# Tuning a minibinder against a DUF3224 domain-containing protein

The starting design was a largely helical, 83-residue minibinder that the model could not place confidently on its target, a DUF3224 domain-containing protein. All structures and effects described here are computed predictions, and real binding may differ.

Target: MDTTETITARFEVTGWDPEPLAGLDGDWVGAIVMRKRYTEGLVGESVAHFVSSGTEEGGRGYLAAERVTGALPDGRNGSFTVHHGALQHPDDPSAFGYIVPGTGTGDFAAFRGEARILHDERGPFFVLSLAG

Starting binder: SFLFNHLLKEFEEIFELAVEKSGGKLTDKEIEELVFIAFLEEAPAAFASPNKESGFSNISNEEKDEIFNELKEELKKKYLKKN

Co-folded model of the target and the binder:
């Protein structure tokens, strides 16, 4: 039985702050806290903690943990955590994302599956492919 | 290009919020990190767009790096705090 559900969640960045990394501050690593507002498909907000690395001449990458809280048009509401990241390198580009199983609350308690950031002429959005 | 101008507008919106919240312009390191993370979060998806006429497909890794550096330089021109 194929019952996969897809949620499209358009977002805007609403804030950004540097985040001190105790014992890890240096030229090889950076961190920020990014805040988002979800405006369509899921209405809500999130806080994302990014850790990034890169050099001026070399590859670049990030990892993020993002906590999304919001509601769907059908009235379901709750929160869940997404892990996502990407690489930017001439020879090795990649991107990934997933809902961390077991982190959902409320109506999202069973949420798990893939989470991808896509982009069109209106800007960025998550596509959540919920596994049954 | 369409991709550069599109991303620049989005990044300018983010930077305007950051400047408003901080009460002034940003340091070089703050600009570097924000451009870096925002680019990595959004650009891979933009580069994978199926719309060939938008110019998003077939962008080389060298072109991606060039776009990143151009965004960084333009945002520094507008938002860099002088010391």
């Amino acid at each position: 039985m194929d019952t996969t559900e897809t949620i499209t969640a358009r977002f805007e960045v609403t804030g950004w702050d540097p985040e001190p990394l105790a014992g890890l501050d240096g030229d090889w690593v950076g961190a920020i806290v990014m805040r988002k507002r979800y405006t369509e498909g899921l209405v809500g907000e999130s806080v994302a903690h990014f850790v990034s690395s890169g050099t001026e001449e070399g590859g670049r990458g990030y990892l993020a943990a993002e906590r999304v809280t919001g509601a769907l048009p059908d009235g379901r509401n709750g929160s869940f955590t997404v892990h996502h990241g990407a690489l930017q390198h001439p020879d090795d580009p990649s991107a990934f994302g997933y809902i961390v199983p077991g982190t959902g609350t409320g109506d999202f308690a069973a949420f798990r599956g893939e989470a991808r950031i896509l982009h069109d002429e209106r800007g960025p959005f998550f596509v959540l492919s919920l596994a049954g | 290009s369409f991709l550069f101008n599109h991303l620049l507008k989005e990044f300018e919106e983010i930077f305007e919020l950051a400047v408003e919240k901080s009460g002034g312009k940003l340091t070089d390191k703050e600009i570097e990190e924000l451009v870096f993370i925002a680019f990595l979060e959004e650009a891979p998806a933009a580069f994978a767009s199926p719309n060939k006429e938008s110019g998003f497909s077939n962008i080389s890794n060298e072109e991606k790096d060039e776009i990143f550096n151009e965004l960084k330089e333009e945002l520094k021109k507008k938002y860099l705090k002088k010391n």

Each round mutated the parent, meaning the best design up to that point.

## Round 1: E42N

Binder Glu42, in helix 2, had no reliable contacts before becoming a shorter, neutral asparagine. Predicted binding under E42N was preserved. The pose remained uncertain, and the parent stayed.

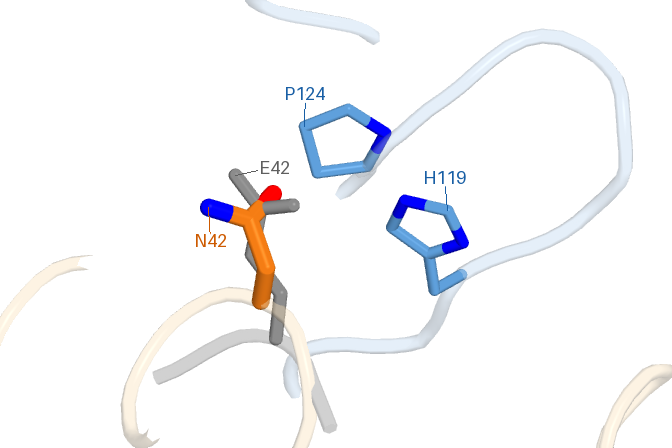
E42N near target His119 and Pro124, with the old side chain gray, the new one orange and target residues blue. Dashes in these pictures mark polar contacts in a single prediction; the discussion ignores those that don't recur across predictions.

## Round 2: F36H+E41G+A46V

Binder Phe36 and Glu41 sat in helix 2 and Ala46 in a loop, all without dependable partners. Against the parent, this variant lost on predicted affinity and was dropped. Glycine may have loosened the helix, but there was still no trustworthy pose to explain the loss.

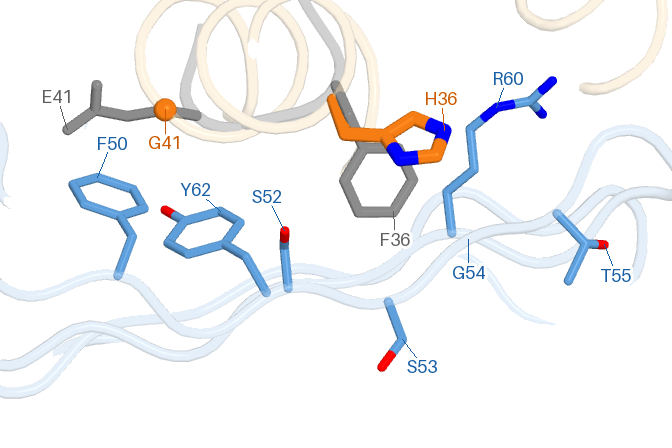
E41G and F36H, with target residues including Phe50, Ser52, Arg60 and Tyr62.

## Round 3: L34M

Binder Leu34, also in helix 2, had no defined contacts either. The model estimated that L34M boosted binding, making this the new parent. A confident pose emerged, with the methionine against target Trp16. Its flexible, sulfur-containing side chain probably fitted the aromatic ring better than branched leucine.

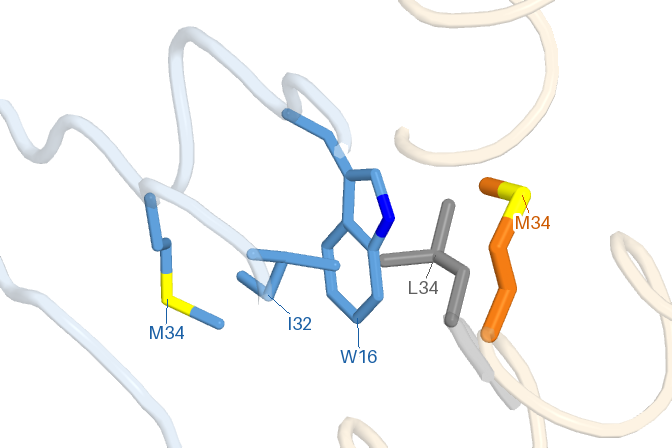
L34M with target Trp16, Ile32 and Met34.

## Round 4: E42Q+A45P+F68Y

Binder Glu42 lay against target Pro124, loop residue Ala45 grazed target Ile117 and Leu118, and Phe68 in helix 3 rested on target Arg60. Predicted binding improved, and all three mutations were kept.

Gln42 retained its contact and added a backbone hydrogen bond to target His119, which binder His6 now also hydrogen bonded. Pro45 met target Ala95, while Tyr68 only brushed target Arg60 and Gln88. A stiffer loop or the removed charge may have helped, but neither was isolated.

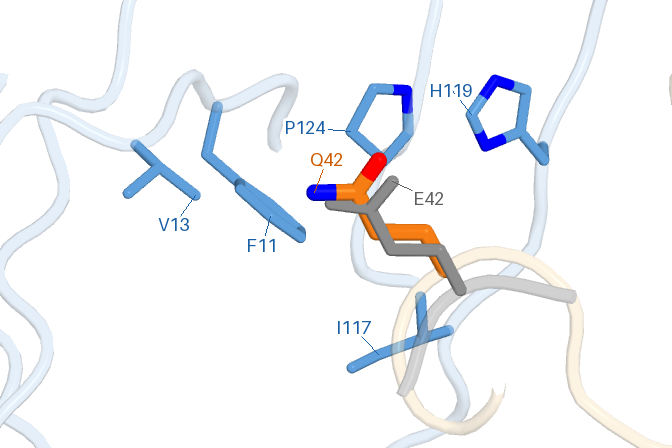
E42Q with target residues including Ile117, His119 and Pro124.

## Round 5: E10D+K21I+M34Y

In binder helix 1, Glu10 hydrogen bonded to target His119 and Lys21 formed a salt bridge with target Asp17. Binder Met34 touched target Trp16. The variant lost heavily on predicted affinity and was discarded.

Asp10 kept its hydrogen bond, and Tyr34 contacted target Trp16 and Ile32. However, Ile21 could not make the salt bridge, and binder His6 and Gln42 lost their bonds to target His119. These losses plausibly hurt, though no single mutation can be blamed.

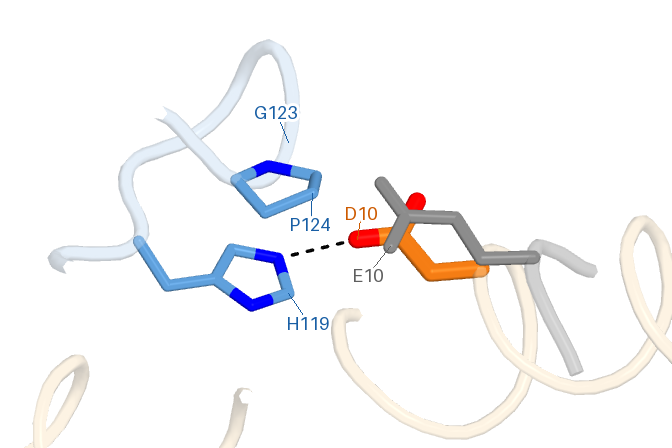
E10D with target His119, Gly123 and Pro124.

## Round 6: F56Y

Binder loop residue Phe56 covered target His119, Asp120 and Glu121 and shared a backbone hydrogen bond with that histidine. The model estimated that F56Y left binding about unchanged, so the parent stayed. Tyr56 kept only the histidine packing, and the hydrogen bonds from binder His6 and Gln42 vanished too. The contacts do not explain the tie.

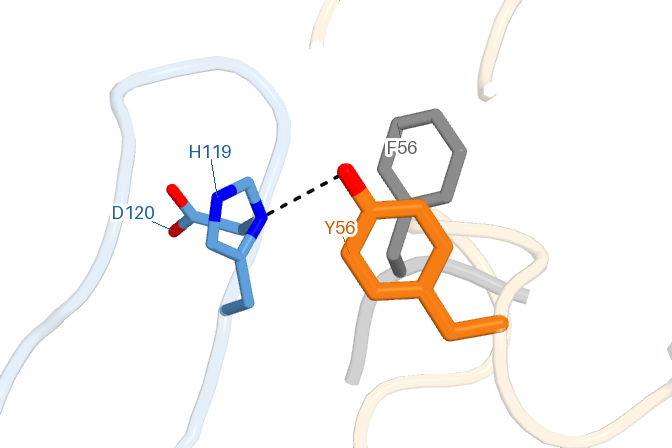
F56Y with target His119 and Asp120, the old binder overlaid on the new pose.

## Round 7: I14W

Binder Ile14, in helix 1, nestled against target Val13 and Trp16. Predicted binding under I14W was impaired, and the mutation was dropped. Trp14 touched only the valine, which binder Leu17 no longer reached. The large ring probably disturbed a patch suited to smaller side chains.

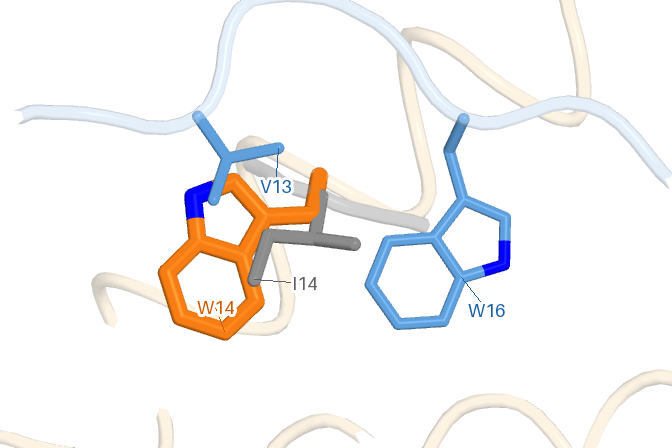
I14W with target Val13 and Trp16.

## Round 8: F47L

Binder loop residue Phe47 leaned on target His119. The F47L variant tied with the parent on predicted affinity and was not adopted. Leu47 contacted target Ala95 instead, and binder Gln42 reached target Phe11, suggesting that one nonpolar contact could replace another here.

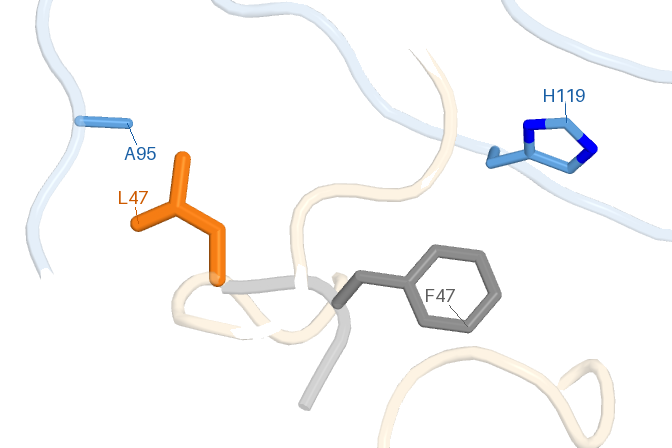
F47L with target Ala95 and His119.

## Round 9: L40I

Binder Leu40, in helix 2, touched target Gly61, Tyr62, Ala86, Leu87 and Gln88. The model estimated no real change in binding, and leucine stayed. Ile40 kept all those partners except the glycine, so the surface apparently accepted either branching pattern.

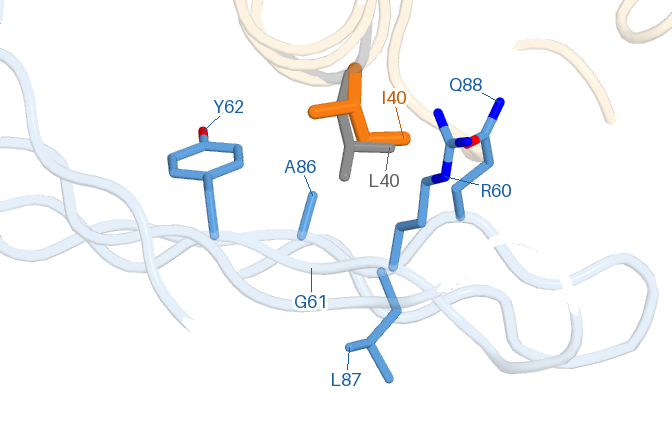
L40I with target residues including Gly61, Tyr62, Ala86, Leu87 and Gln88.

## Round 10: F36L

Binder Phe36 spanned target Ser52, Arg60, Gly61 and Gln88. Predicted binding under F36L was improved, giving a new parent.

Leu36 touched only target Arg60, but that arginine gained packing from binder Leu40 and a salt bridge with binder Asp65. Binder Glu33 also hydrogen bonded to the backbone of target Ala31, while binder Leu40 left target Ala86 and Leu87. Removing the ring likely let the helices settle more favorably.

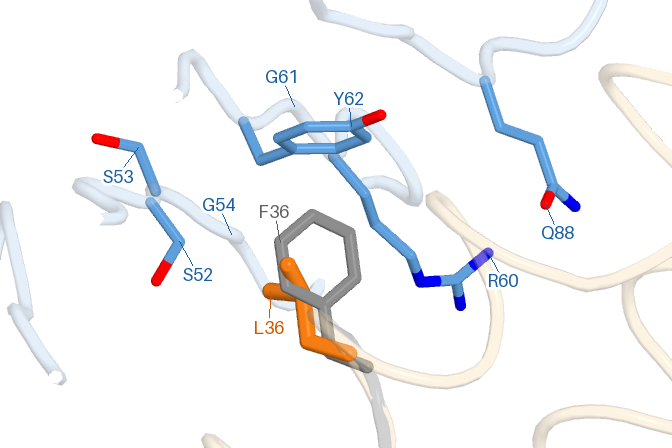
F36L with target residues including Ser52, Arg60, Gly61 and Gln88.

## Round 11: H6M+E33Q+K64L

Binder His6 hydrogen bonded to target His119 and touched Glu121. Binder Glu33 contacted target Gly30 and the Ala31 backbone, while Lys64 in helix 3 skimmed target Gln88. The variant tied on predicted affinity, leaving the parent in place.

Both hydrogen bonds disappeared, and Gln33 and Leu64 made only glancing contacts. New packing on target His119 from binder Met6 and Leu7 may have compensated.

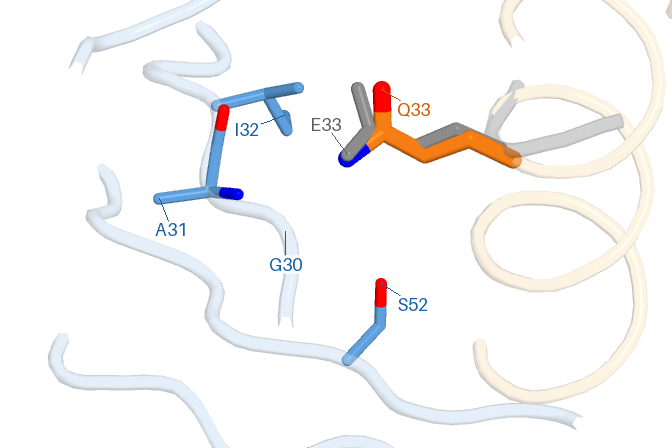
E33Q with target Gly30, Ala31, Ile32 and Ser52.

## Round 12: S54D

Binder loop residue Ser54 lightly brushed target His119, Asp120 and Glu121. The model estimated that S54D made little difference to binding, and it was not kept. Asp54 had no consistent target contact, so its charge presumably stayed clear of those acidic neighbors.

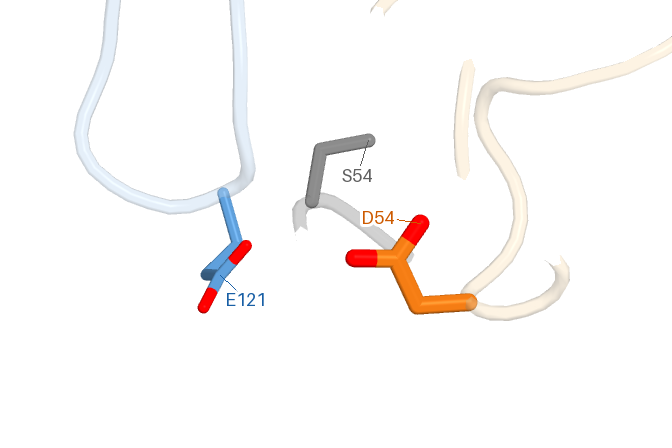
S54D with target Glu121, the old binder overlaid on the new pose.

## Round 13: L17D

Binder Leu17, in helix 1, covered target Val13 and Thr14. Predicted binding under L17D was severely impaired, so leucine stayed. Asp17 on the binder hardly reached the threonine, and the salt bridge between binder Lys21 and target Asp17 broke. The short, charged side chain probably both removed nonpolar packing and upset the nearby charge pair.

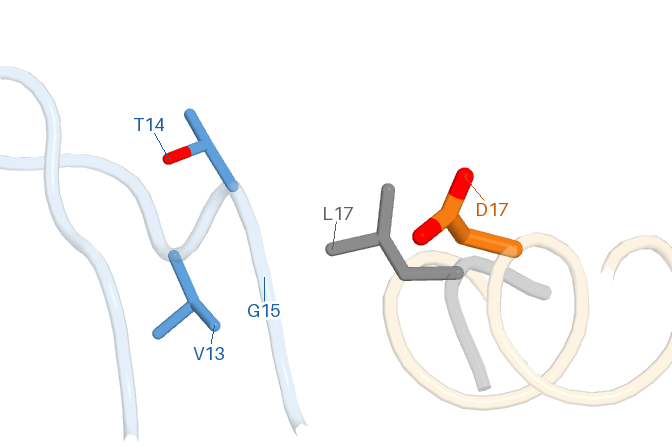
L17D with target Val13, Thr14 and Gly15.

## Round 14: I37M

Binder Ile37, in helix 2, sat among target Trp16, Ile32, Phe50 and Ser52. Against the parent, I37M lost badly on predicted affinity and was discarded. Met37 gave up target Phe50 and extended toward Gly30 and Ala31. Compact, branched isoleucine probably filled this hydrophobic site better, even though methionine touched more residues.

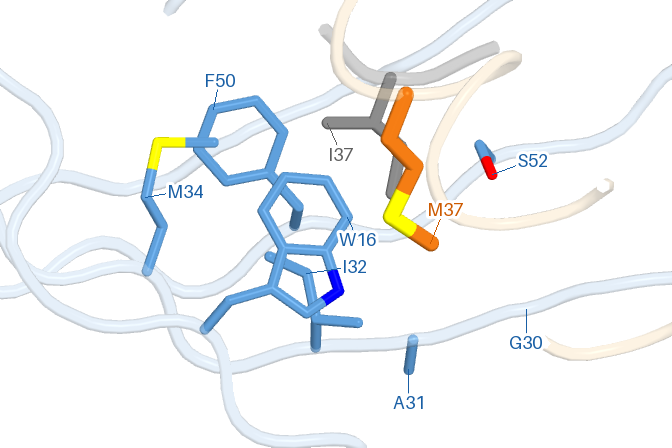
I37M with target residues including Trp16, Ile32, Phe50 and Ser52.

## Round 15: L17N

Binder Leu17, still against target Val13 and Thr14, became asparagine. The model estimated that L17N diminished binding, and the parent stayed. Asn17 hydrogen bonded to the backbone of target Val13, which apparently could not replace leucine's packing. The loss was smaller than with aspartate, suggesting that charge carried an extra cost.

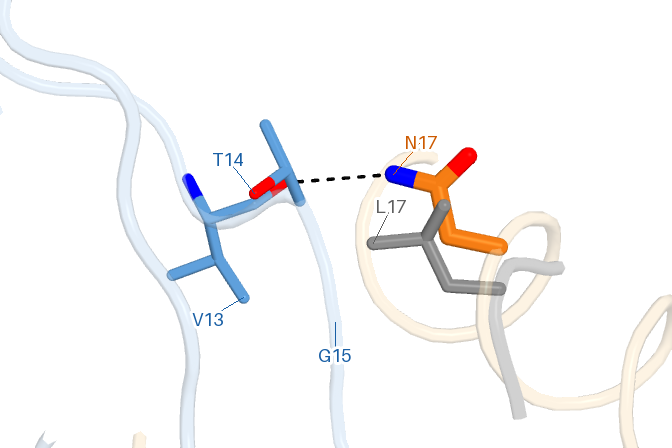
L17N with target Val13, Thr14 and Gly15.

## Round 16: A38L+G55I+D65E

Binder Ala38 in helix 2 touched target Trp16, loop residue Gly55 had no stable partner, and Asp65 in helix 3 paired with target Arg60. Predicted binding improved, and all three mutations were kept.

Leu38 stayed on the tryptophan, where binder Ala18 replaced Ile14, and Glu65 preserved the salt bridge. Ile55 lay against target His119 and Asp120, forming a backbone-to-backbone hydrogen bond with the histidine. Added nonpolar surface and a better anchored loop are plausible causes, but the contributions cannot be separated.

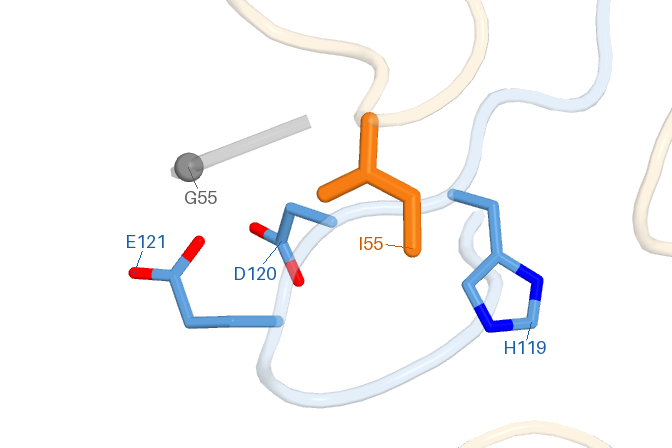
G55I with target His119, Asp120 and Glu121, the old binder overlaid on the new pose.

## The final design

The best design carried L34M+F36L+A38L+E42Q+A45P+G55I+D65E+F68Y. It had a confidently modelled interface and far better predicted binding than the start.

Final binder: SFLFNHLLKEFEEIFELAVEKSGGKLTDKEIEEMVLILFLEQAPPAFASPNKESIFSNISNEEKEEIYNELKEELKKKYLKKN

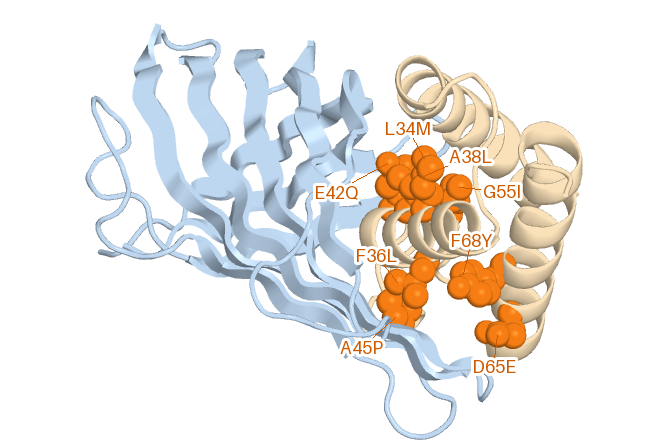
The final complex, with the target pale blue, the binder pale orange and mutated side chains as orange spheres.

## What this target wants

The predictions favor well-fitted hydrophobic side chains on the target's strands. Around target Trp16, that means binder Met34 and especially Ile37, which also reaches target Ile32 and Phe50; Leu38 joined them as part of a combination. Target Val13 favors binder Ile14 and Leu17. Near target Arg60, leucine is preferred over phenylalanine at binder position 36, while position 40 accepted leucine or isoleucine.

Charge pairs accompany this packing: binder Lys21 with target Asp17, Glu41 with target Lys36, and Glu65 with target Arg60, though none was mutated alone. Target His119 takes hydrogen bonds from binder positions 6, 10, 42 and 55, but some bonds to it were lost without a predicted penalty. Binder loop positions 47, 54 and 56 tolerated the substitutions tried.

The predictions argue against aspartate or asparagine at binder position 17, tryptophan at 14 and methionine at 37. At these positions, a snug nonpolar fit appears to matter more than added bulk or an extra hydrogen bond.